The starting design was a helical minibinder of 64 residues, modelled with its second and third helices lying against a bacterial putative restriction endonuclease domain-containing protein. Every structure here was computed, and every verdict on binding came from a prediction, with nothing measured.

The target sequence, possibly a single domain of the protein: MQTLIKQKTITYQDYLKFPNDVKGEIIQGEFTMAVAPNSNHQFIITRLMILLSNSIDKNKSGYLFPAPIDVIFDHETMLEPDIVFVSKEKKEIIQKRGIFGTPDLVVEIISPISQYKDNVIKKEIYEKFGVKEYWLVNPYLKSIEILTLLDNKYQLFSEGFLEDDGNIIVNSKFIPNLETNLTEIFTENF

The starting binder: MDVENITQEDLEALHEEILSYAPFLTEEDIREFRGAFQMAKTGDLLNIRKFLRYVKPLRRKLRQ

Computed backbone of the complex, before any changes:
């Protein structure tokens, strides 16, 4: 086995001992500190939270949470998705300290630094643990990509692009009757 | 070009083409495009398809 000085794994139990102002993610035992998101990122979250909450509250289908919130998949895997949805059937995974188990839907808002992480690393993690629907929101392209599980693999379910020749409406598979018009999400460019 | 038939050599050629015009691109354009290339290098067809979505508007911008 190759010996590296920094091969210590970080568990969720270790994370609980960190100072309160140290936030981040644990991916396969490696801790990565959170970086403060920019204003455009936060504005898009606000638009999405309004739209998704209206549908979820109307149908009482579950619970929606914006970051920061910890999602603990196992002892060495803890993520902080930008938006998390937990169906009412999984209410028990919602605990005081975070979500202990697999949410039904997560949203990540992509930045240049996070493109590989969101499209490769986190996609594989969400797929592995069975997150049914994964939204990849791209402020630069003004696009939304929605992946859903089929036979334990993500498939493209819906995709929209505000600009260029794409659709401007995307549909959730998991949240019924939710048509998301990209003109309602990408209203500003800070 | 068919996404299923795009080779790593094709991806590298597109990457070099766009970046050869770096003086005419914003810093944001360059950061976004470089990040997209890294995800496409995995060979995953969804990521290659997404990378190609970056190429078209940048080429259009460079023609203006």
């Amino acid at each position: 086995m190759q010996t590296l000085i920094k091969q210590k794994t970080i568990t969720y139990q270790d994370y609980l001992k960190f100072p309160n102002d140290v936030k981040g993610e644990i991916i396969q035992g490696e801790f990565t500190m959170a970086v403060a998101p920019n204003s455009n990122h936060q504005f898009i979250i606000t638009r999405l939270m309004i739209l998704l909450s209206n549908s979820i509250d109307k149908n009482k289908s579950g619970y929606l949470f914006p970051a920061p919130i910890d999602v603990i998949f196992d002892h060495e895997t803890m993520l902080e998705p930008d938006i998390v949805f937990v169906s009412k059937e999984k209410k028990e995974i919602i605990q005081k300290r975070g979500i202990f188990g697999t949410p039904d839907l997560v949203v990540e808002i992509i930045s240049p630094i996070s493109q590989y992480k969101d499209n490769v690393i986190k996609k594989e993690i969400y797929e592995k643990f069975g997150v049914k629907e994964y939204w990849l929101v791209n402020p630069y392209l003004k696009s939304i990509e929605i992946l859903t599980l089929l036979d334990n693999k993500y498939q493209l379910f819906s995709e929209g692009f505000l600009e260029d020749d794409g659709n401007i409406i995307v549909n959730s598979k998991f949240i019924p009757n939710l048509e998301t018009n990209l003109t309602e999400i990408f209203t500003e460019n800070f | 070009m068919d996404v299923e038939n795009i080779t790593q050599e094709d991806l590298e050629a597109l990457h070099e083409e766009i970046l050869s015009y770096a003086p005419f691109l914003t810093e944001e354009d360059i950061r976004e495009f470089r990040g997209a290339f890294q995800m496409a290098k995995t060979g995953d067809l969804l990521n290659i398809r997404k990378f190609l979505r970056y190429v078209k508007p940048l080429r259009r911008k460079l023609r203006q």

Along the binder's second helix, Glu28, Asp29, Arg31 and Glu32 gathered around the target's Pro112 and Tyr140, while Glu32 and Ala36 hydrogen-bonded to its Gln115. Further along, Met39 met the target's Asn119, and Thr42 its Tyr116 and Val120. From the binder's loop, Asp44 paired with target Lys123.

The third helix faced more acidic ground. Its Arg49, Lys50 and Arg60 formed salt bridges with the target's Glu159, Glu145 and Asp164 respectively. Binder Arg53 lay against target Phe161, and binder Tyr54 sat among the target's Gln115, Asn138, Tyr140 and Leu141.

## Variant 1

Tyrosine in place of Glu32, with leucine in place of Thr42, ranked about level with the start, which remained the incumbent. The new ring spread over the target's Ile110, Ser111, Pro112 and Tyr140, but the hydrogen bonds from binder positions 32 and 36 to target Gln115 disappeared. The leucine kept only target Val120, while binder Met39 picked up target Tyr116. Added packing may have roughly paid for the lost bonds.

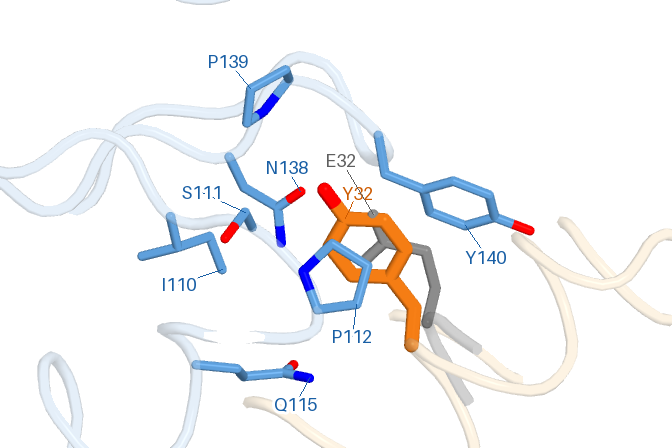
Tyrosine in place of Glu32, with the old side chain gray, the new one orange and target residues, including Pro112, Gln115 and Tyr140, blue. Here and below, any dashes link polar atoms that lie close in one sampled model; the discussion ignores those that don't recur across predictions.

## Variant 2

Glutamine in place of Lys50 and valine in place of Arg53 came out far behind in the prediction. The lysine had bonded to the target's Asn119 and Glu145, and the arginine had covered its Phe161. Removing positive charge beside an acidic surface could have been costly, but the variant could not be placed reliably, so its contacts were unknown.

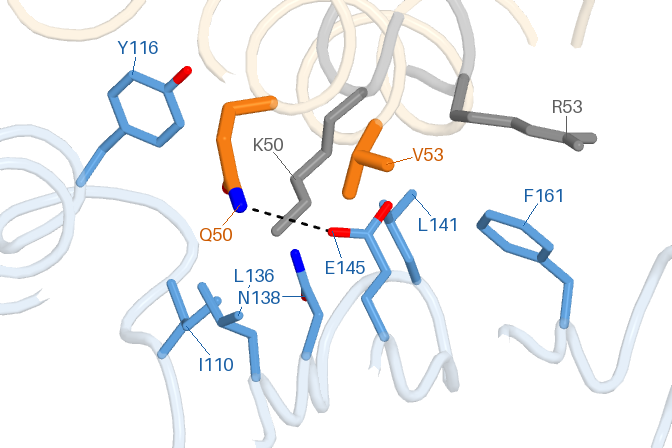
Glutamine in place of Lys50 and valine in place of Arg53, with target Glu145 and Phe161.

## Variant 3

Valine in place of Ala36, together with glutamine in place of Met39, brought a large predicted loss. No dependable binding arrangement emerged. The alanine had been close enough to target Gln115 for a backbone hydrogen bond, so a branched side chain may have crowded it, although disturbing the methionine's contact with target Asn119 could also have mattered.

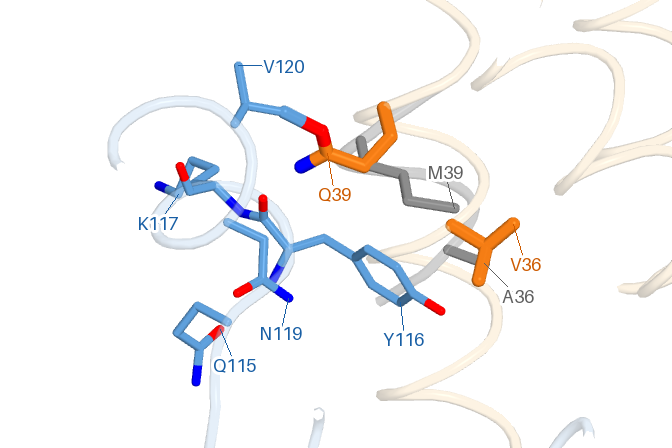
Valine in place of Ala36 and glutamine in place of Met39, with target Gln115, Tyr116 and Asn119.

## Variant 4

With tyrosine in place of Ala36 and isoleucine in place of Leu58, the design ranked far lower. Its position on the target became uncertain. The leucine had only grazed target Tyr140, so suspicion fell again on extra bulk beside target Gln115, though position 36 was never changed alone.

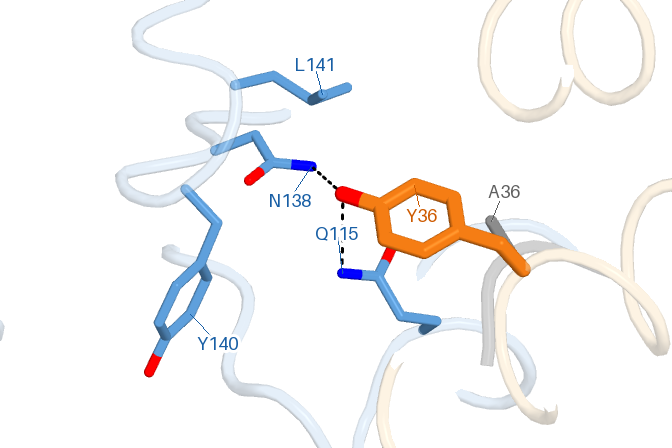
Tyrosine in place of Ala36, with target Gln115, Asn138 and Tyr140.

## Variant 5

Asparagine in place of Asp29 and valine in place of Arg53 fell far behind the incumbent. The original residues had engaged the target's Tyr140 and Phe161 respectively, and no trustworthy model showed what replaced those contacts. The valine was shared with variant 2, which suggested, without proving, that a short, branched residue could not cover the phenylalanine as arginine did.

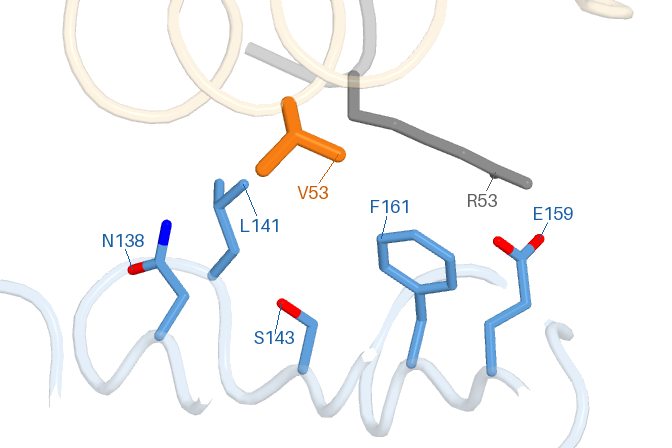
Valine in place of Arg53, with target Leu141, Glu159 and Phe161.

## Variant 6

Isoleucine in place of Thr42, paired with glutamine in place of Tyr54, was a heavy predicted loss. The tyrosine had hydrogen-bonded to the target's Gln115 and Asn138 while resting against its Tyr140 and Leu141. Glutamine can hydrogen-bond but has no ring to offer, making it a plausible culprit, though the complex was too uncertain to show this.

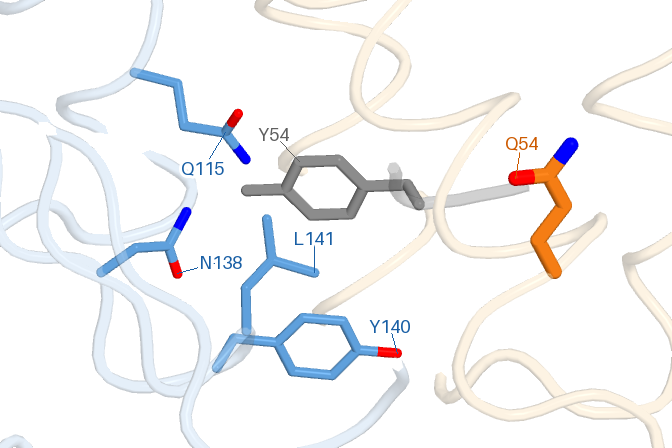
Glutamine in place of Tyr54, laid onto the earlier design's pose, with target Gln115, Asn138, Tyr140 and Leu141.

## Variant 7

Valine in place of Gln38 and aspartate in place of Leu46 ranked far lower. The glutamine had brushed target Tyr116, and the leucine had lightly met the target's Lys123, Glu145, Leu147 and Leu156. A carboxylate would probably sit poorly beside leucines and a glutamate, but there was no reliable structure to check.

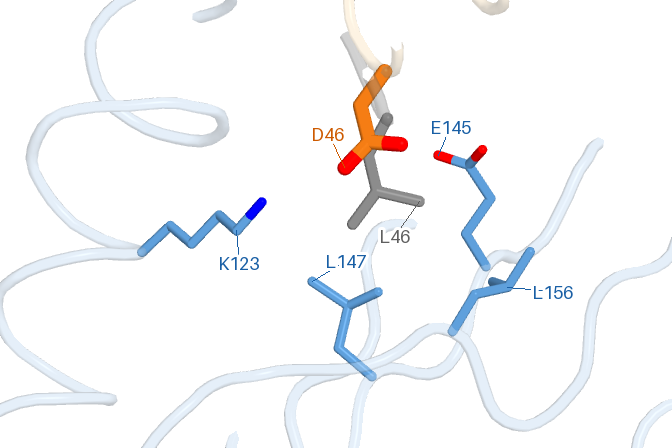
Aspartate in place of Leu46, with target Lys123, Glu145, Leu147 and Leu156.

## Variant 8

Putting proline in place of Glu32 and threonine in place of Asn47 left the design far behind in the prediction, with no settled placement. Proline lacks the amide hydrogen a helix relies on, and may have distorted the stretch facing the target's Pro112, Gln115 and Tyr140. The asparagine had only skimmed target Asn119 and Val120, but its loss could have contributed.

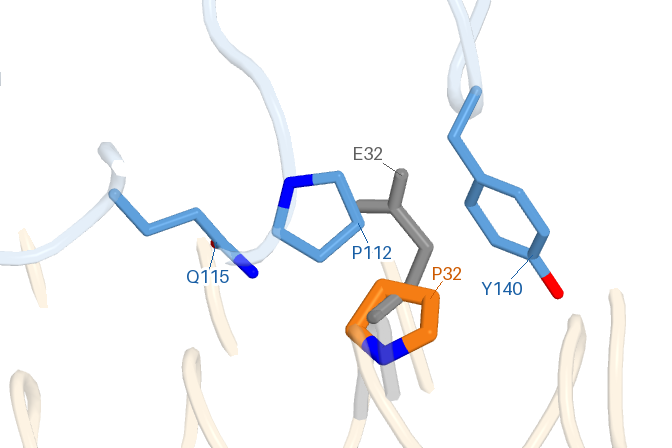
Proline in place of Glu32, with target Pro112, Gln115 and Tyr140.

## Variant 9

Threonine in place of both Met39 and Lys50 came out ahead in the prediction, and this variant became the incumbent. Where the methionine had leaned on target Asn119, Thr39 also fitted against the target's Tyr116 and Val120. Thr50 gave up the lysine's bond to target Asn119 and held target Glu145 by a hydrogen bond instead of a salt bridge. Binder Asn47 gained a hydrogen bond to target Lys123. Shorter side chains may have let the helices settle more snugly, though neither change could be credited alone.

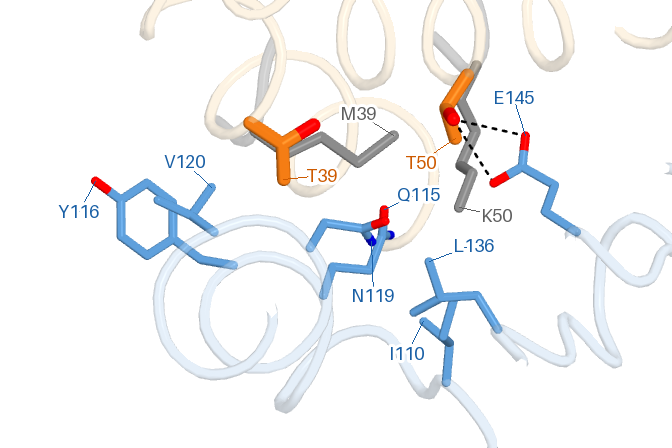
Threonine in place of Met39 and Lys50, with target Tyr116, Asn119, Val120 and Glu145.

## Variant 10

Methionine in place of Glu32 and tyrosine in place of Phe37 gave a predicted gain, and both were carried forward. The methionine kept the packing against the target's Pro112 and Tyr140 and the backbone bond to its Gln115, losing only the side-chain bond. A flexible, nonpolar residue may suit those rings better than a charged one. Position 37 had no lasting target contact before or after, so the contacts could not explain any part it played.

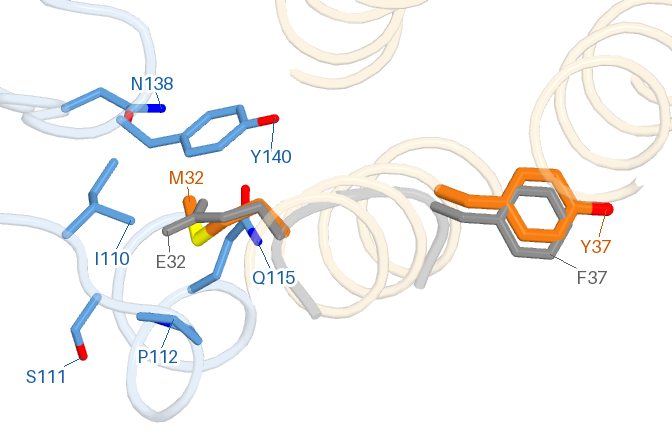
Methionine in place of Glu32 and tyrosine in place of Phe37, with target Pro112, Gln115 and Tyr140.

## Variant 11

Histidine in place of Asn47, with arginine in place of Lys56, ranked lower than the incumbent. The histidine preserved a hydrogen bond to the backbone of target Asn119 and lay against that residue, but lost the bond to target Lys123. Binder Thr39 also slipped off target Gln115. Since neither residue at 56 steadily engaged the target, the histidine seemed the likelier cause.

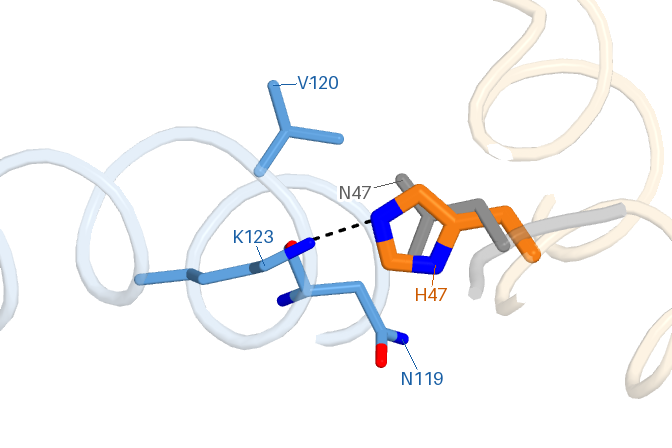
Histidine in place of Asn47, with target Asn119, Val120 and Lys123.

## Variant 12

Lysine in place of Pro57, with alanine in place of Arg63, ranked higher and took over as the incumbent. The proline had made no persistent contact, whereas the lysine ran along target Tyr140, hydrogen-bonded to its backbone and formed a salt bridge with target Glu163. Position 63 stayed out of the interface.

Nearby, binder Arg53 traded a salt bridge with target Glu159 for one with target Asp164, which binder Lys56 also engaged, and binder Arg60 bonded to the backbone of target Glu163. Removing a proline may have regularized the helix while the lysine brought charge to an acidic loop, although the two changes were not separated.

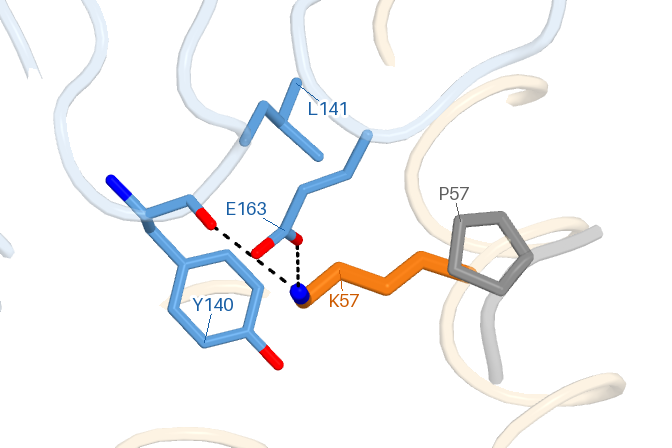
Lysine in place of Pro57, with target Tyr140, Leu141 and Glu163.

## Variant 13

Glycine in place of both Asp44 and Arg49 produced a predicted loss. Their respective salt bridges to the target's Lys123 and Glu159 vanished, and the binder's Gln38 and Thr39 came away from target Tyr116. Both the missing charge pairs and the looser backbone that glycine allows could have contributed.

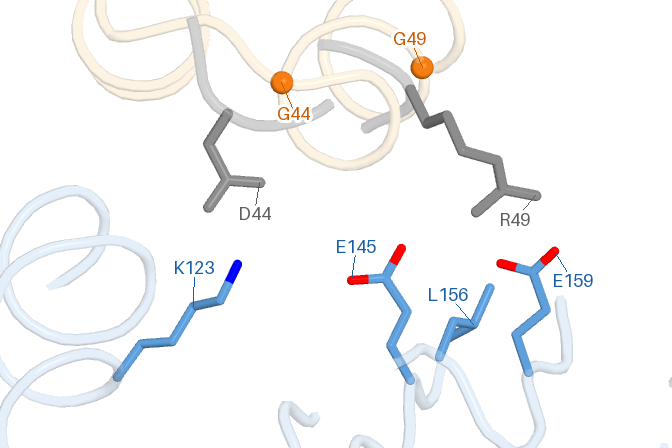
Glycine in place of Asp44 and Arg49, with target Lys123 and Glu159.

## Variant 14

Lysine in place of Arg49 and serine in place of Thr50 made little difference to the ranking, so the incumbent stood. The lysine maintained the salt bridge to target Glu159. The serine lost the hydrogen bond to target Glu145 and merely brushed target Leu141, suggesting that this bond was not essential.

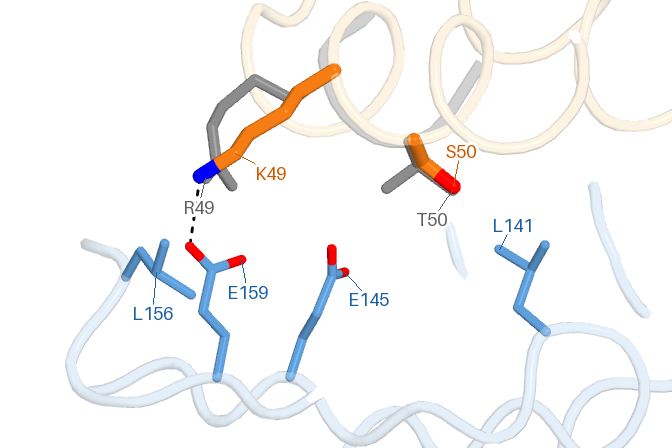
Lysine in place of Arg49 and serine in place of Thr50, with target Leu141, Glu145 and Glu159.

## Variant 15

With lysine in place of both Arg49 and Arg60, the prediction was about even, and neither change was kept. Position 49 again paired with target Glu159. Lys60 only grazed target Glu163, whose backbone the arginine had hydrogen-bonded, apparently at little cost.

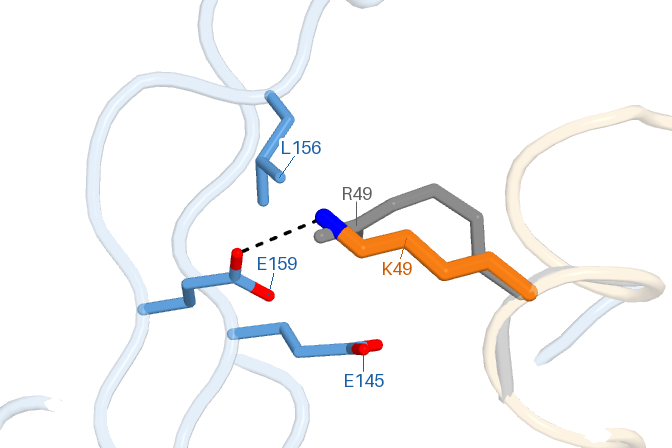
Lysine in place of Arg49, with target Glu145, Leu156 and Glu159.

## Variant 16

Lysine in place of Arg49, now with threonine in place of Arg60, roughly tied with the incumbent and did not replace it. The bridge to target Glu159 persisted, while the threonine made no stable contact at all. Position 60 therefore seemed to contribute little in this design.

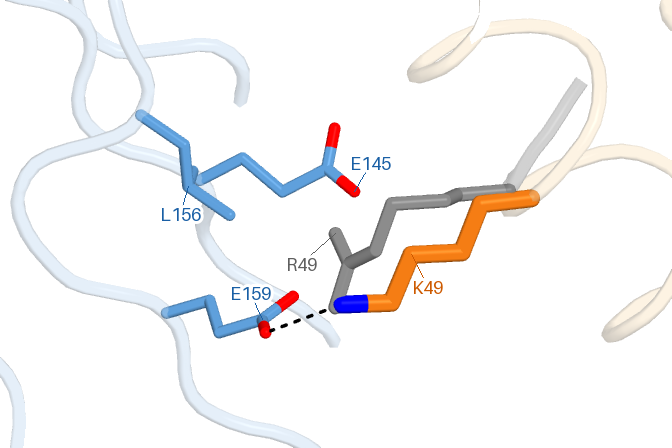
Lysine in place of Arg49, shown with the target's Glu145, Leu156 and Glu159.

## Variant 17

Serine in place of both Gly35 and Thr39 brought no clear predicted gain or loss, and the incumbent stayed. Ser35 turned a faint contact with target Gln115 into a hydrogen bond. Ser39, lacking threonine's methyl group, only skimmed the target's Gln115, Tyr116, Asn119 and Val120, and binder Thr42 lost its hold on that tyrosine. The new bond and the thinner packing may have cancelled.

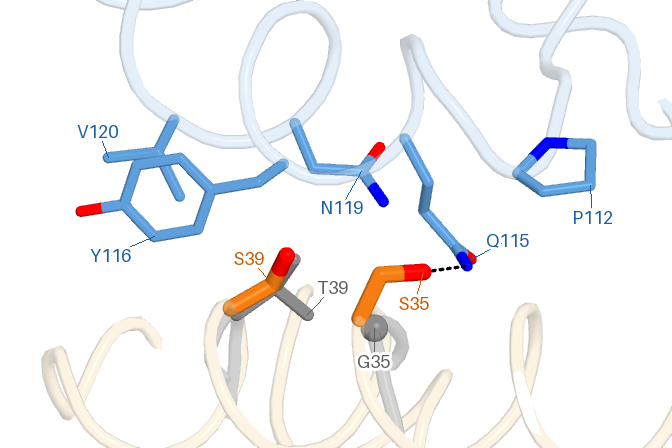
Serine in place of Gly35 and Thr39, with target Gln115, Tyr116, Asn119 and Val120.

## Variant 18

Arginine in place of Asp29 and valine in place of Thr42 came out far behind in the prediction. The arginine lay against target Tyr140 without the aspartate's hydrogen bond, while the valine retained the contacts with target Tyr116 and Val120. The binder's Glu28, Gln38 and Thr39 lost packing against the target's Tyr140, Tyr116 and Gln115 respectively. The charge reversal may have unsettled the whole second helix, though the valine could not be cleared.

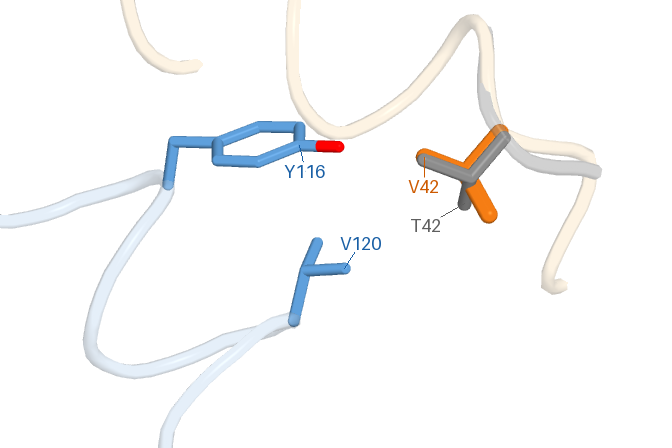
Valine in place of Thr42, with target Tyr116 and Val120.

## The final design

The best design was variant 12, which ranked far higher than the start in the prediction. It carried methionine in place of Glu32, tyrosine in place of Phe37, threonine in place of Met39 and Lys50, lysine in place of Pro57 and alanine in place of Arg63. Its interface was modelled with confidence.

Its sequence: MDVENITQEDLEALHEEILSYAPFLTEEDIRMFRGAYQTAKTGDLLNIRTFLRYVKKLRRKLAQ

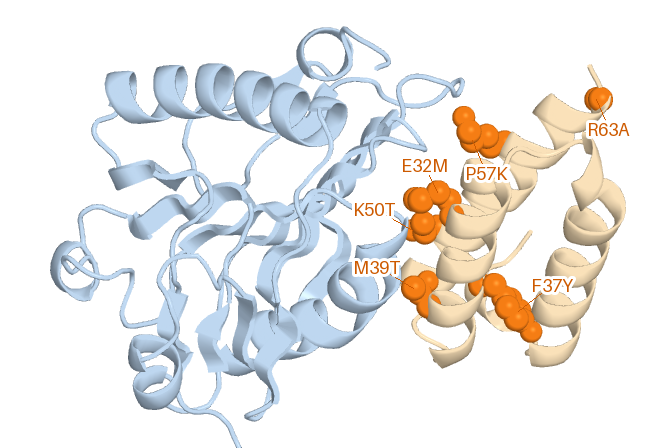
The whole final complex, with the target pale blue, the binder pale orange and side chains that differ from the start as orange spheres.

## What this target wants

On the binder's second helix, the predictions favored close packing: methionine at 32 against the target's Pro112 and Tyr140, and compact threonines at 39 and 42 against its Tyr116 and Val120. The best design also kept a small residue at 36 and a hydrogen-bonding aspartate at 29. Binder Asp44 and Asn47 supplied polar partners for target Lys123.

On the third helix, they favored positive charge at 49, 53, 56 and 57, facing the target's Glu159, Glu163 and Asp164, with lysine serving about as well as arginine at 49. Among these charges sat a leucine at 46 for the target's Leu147 and Leu156, a small hydroxyl-bearing residue at 50, and a tyrosine at 54 that combined packing with hydrogen bonds. Position 60 was tolerant.

Because changes came in pairs, the warnings remained inferences. The predictions went against variants with more bulk at 36, proline at 32, aspartate at 46, histidine at 47, valine at 53 or glutamine at 54, and against those that replaced the aspartate at 29 or stripped the charged side chains from 44 and 49.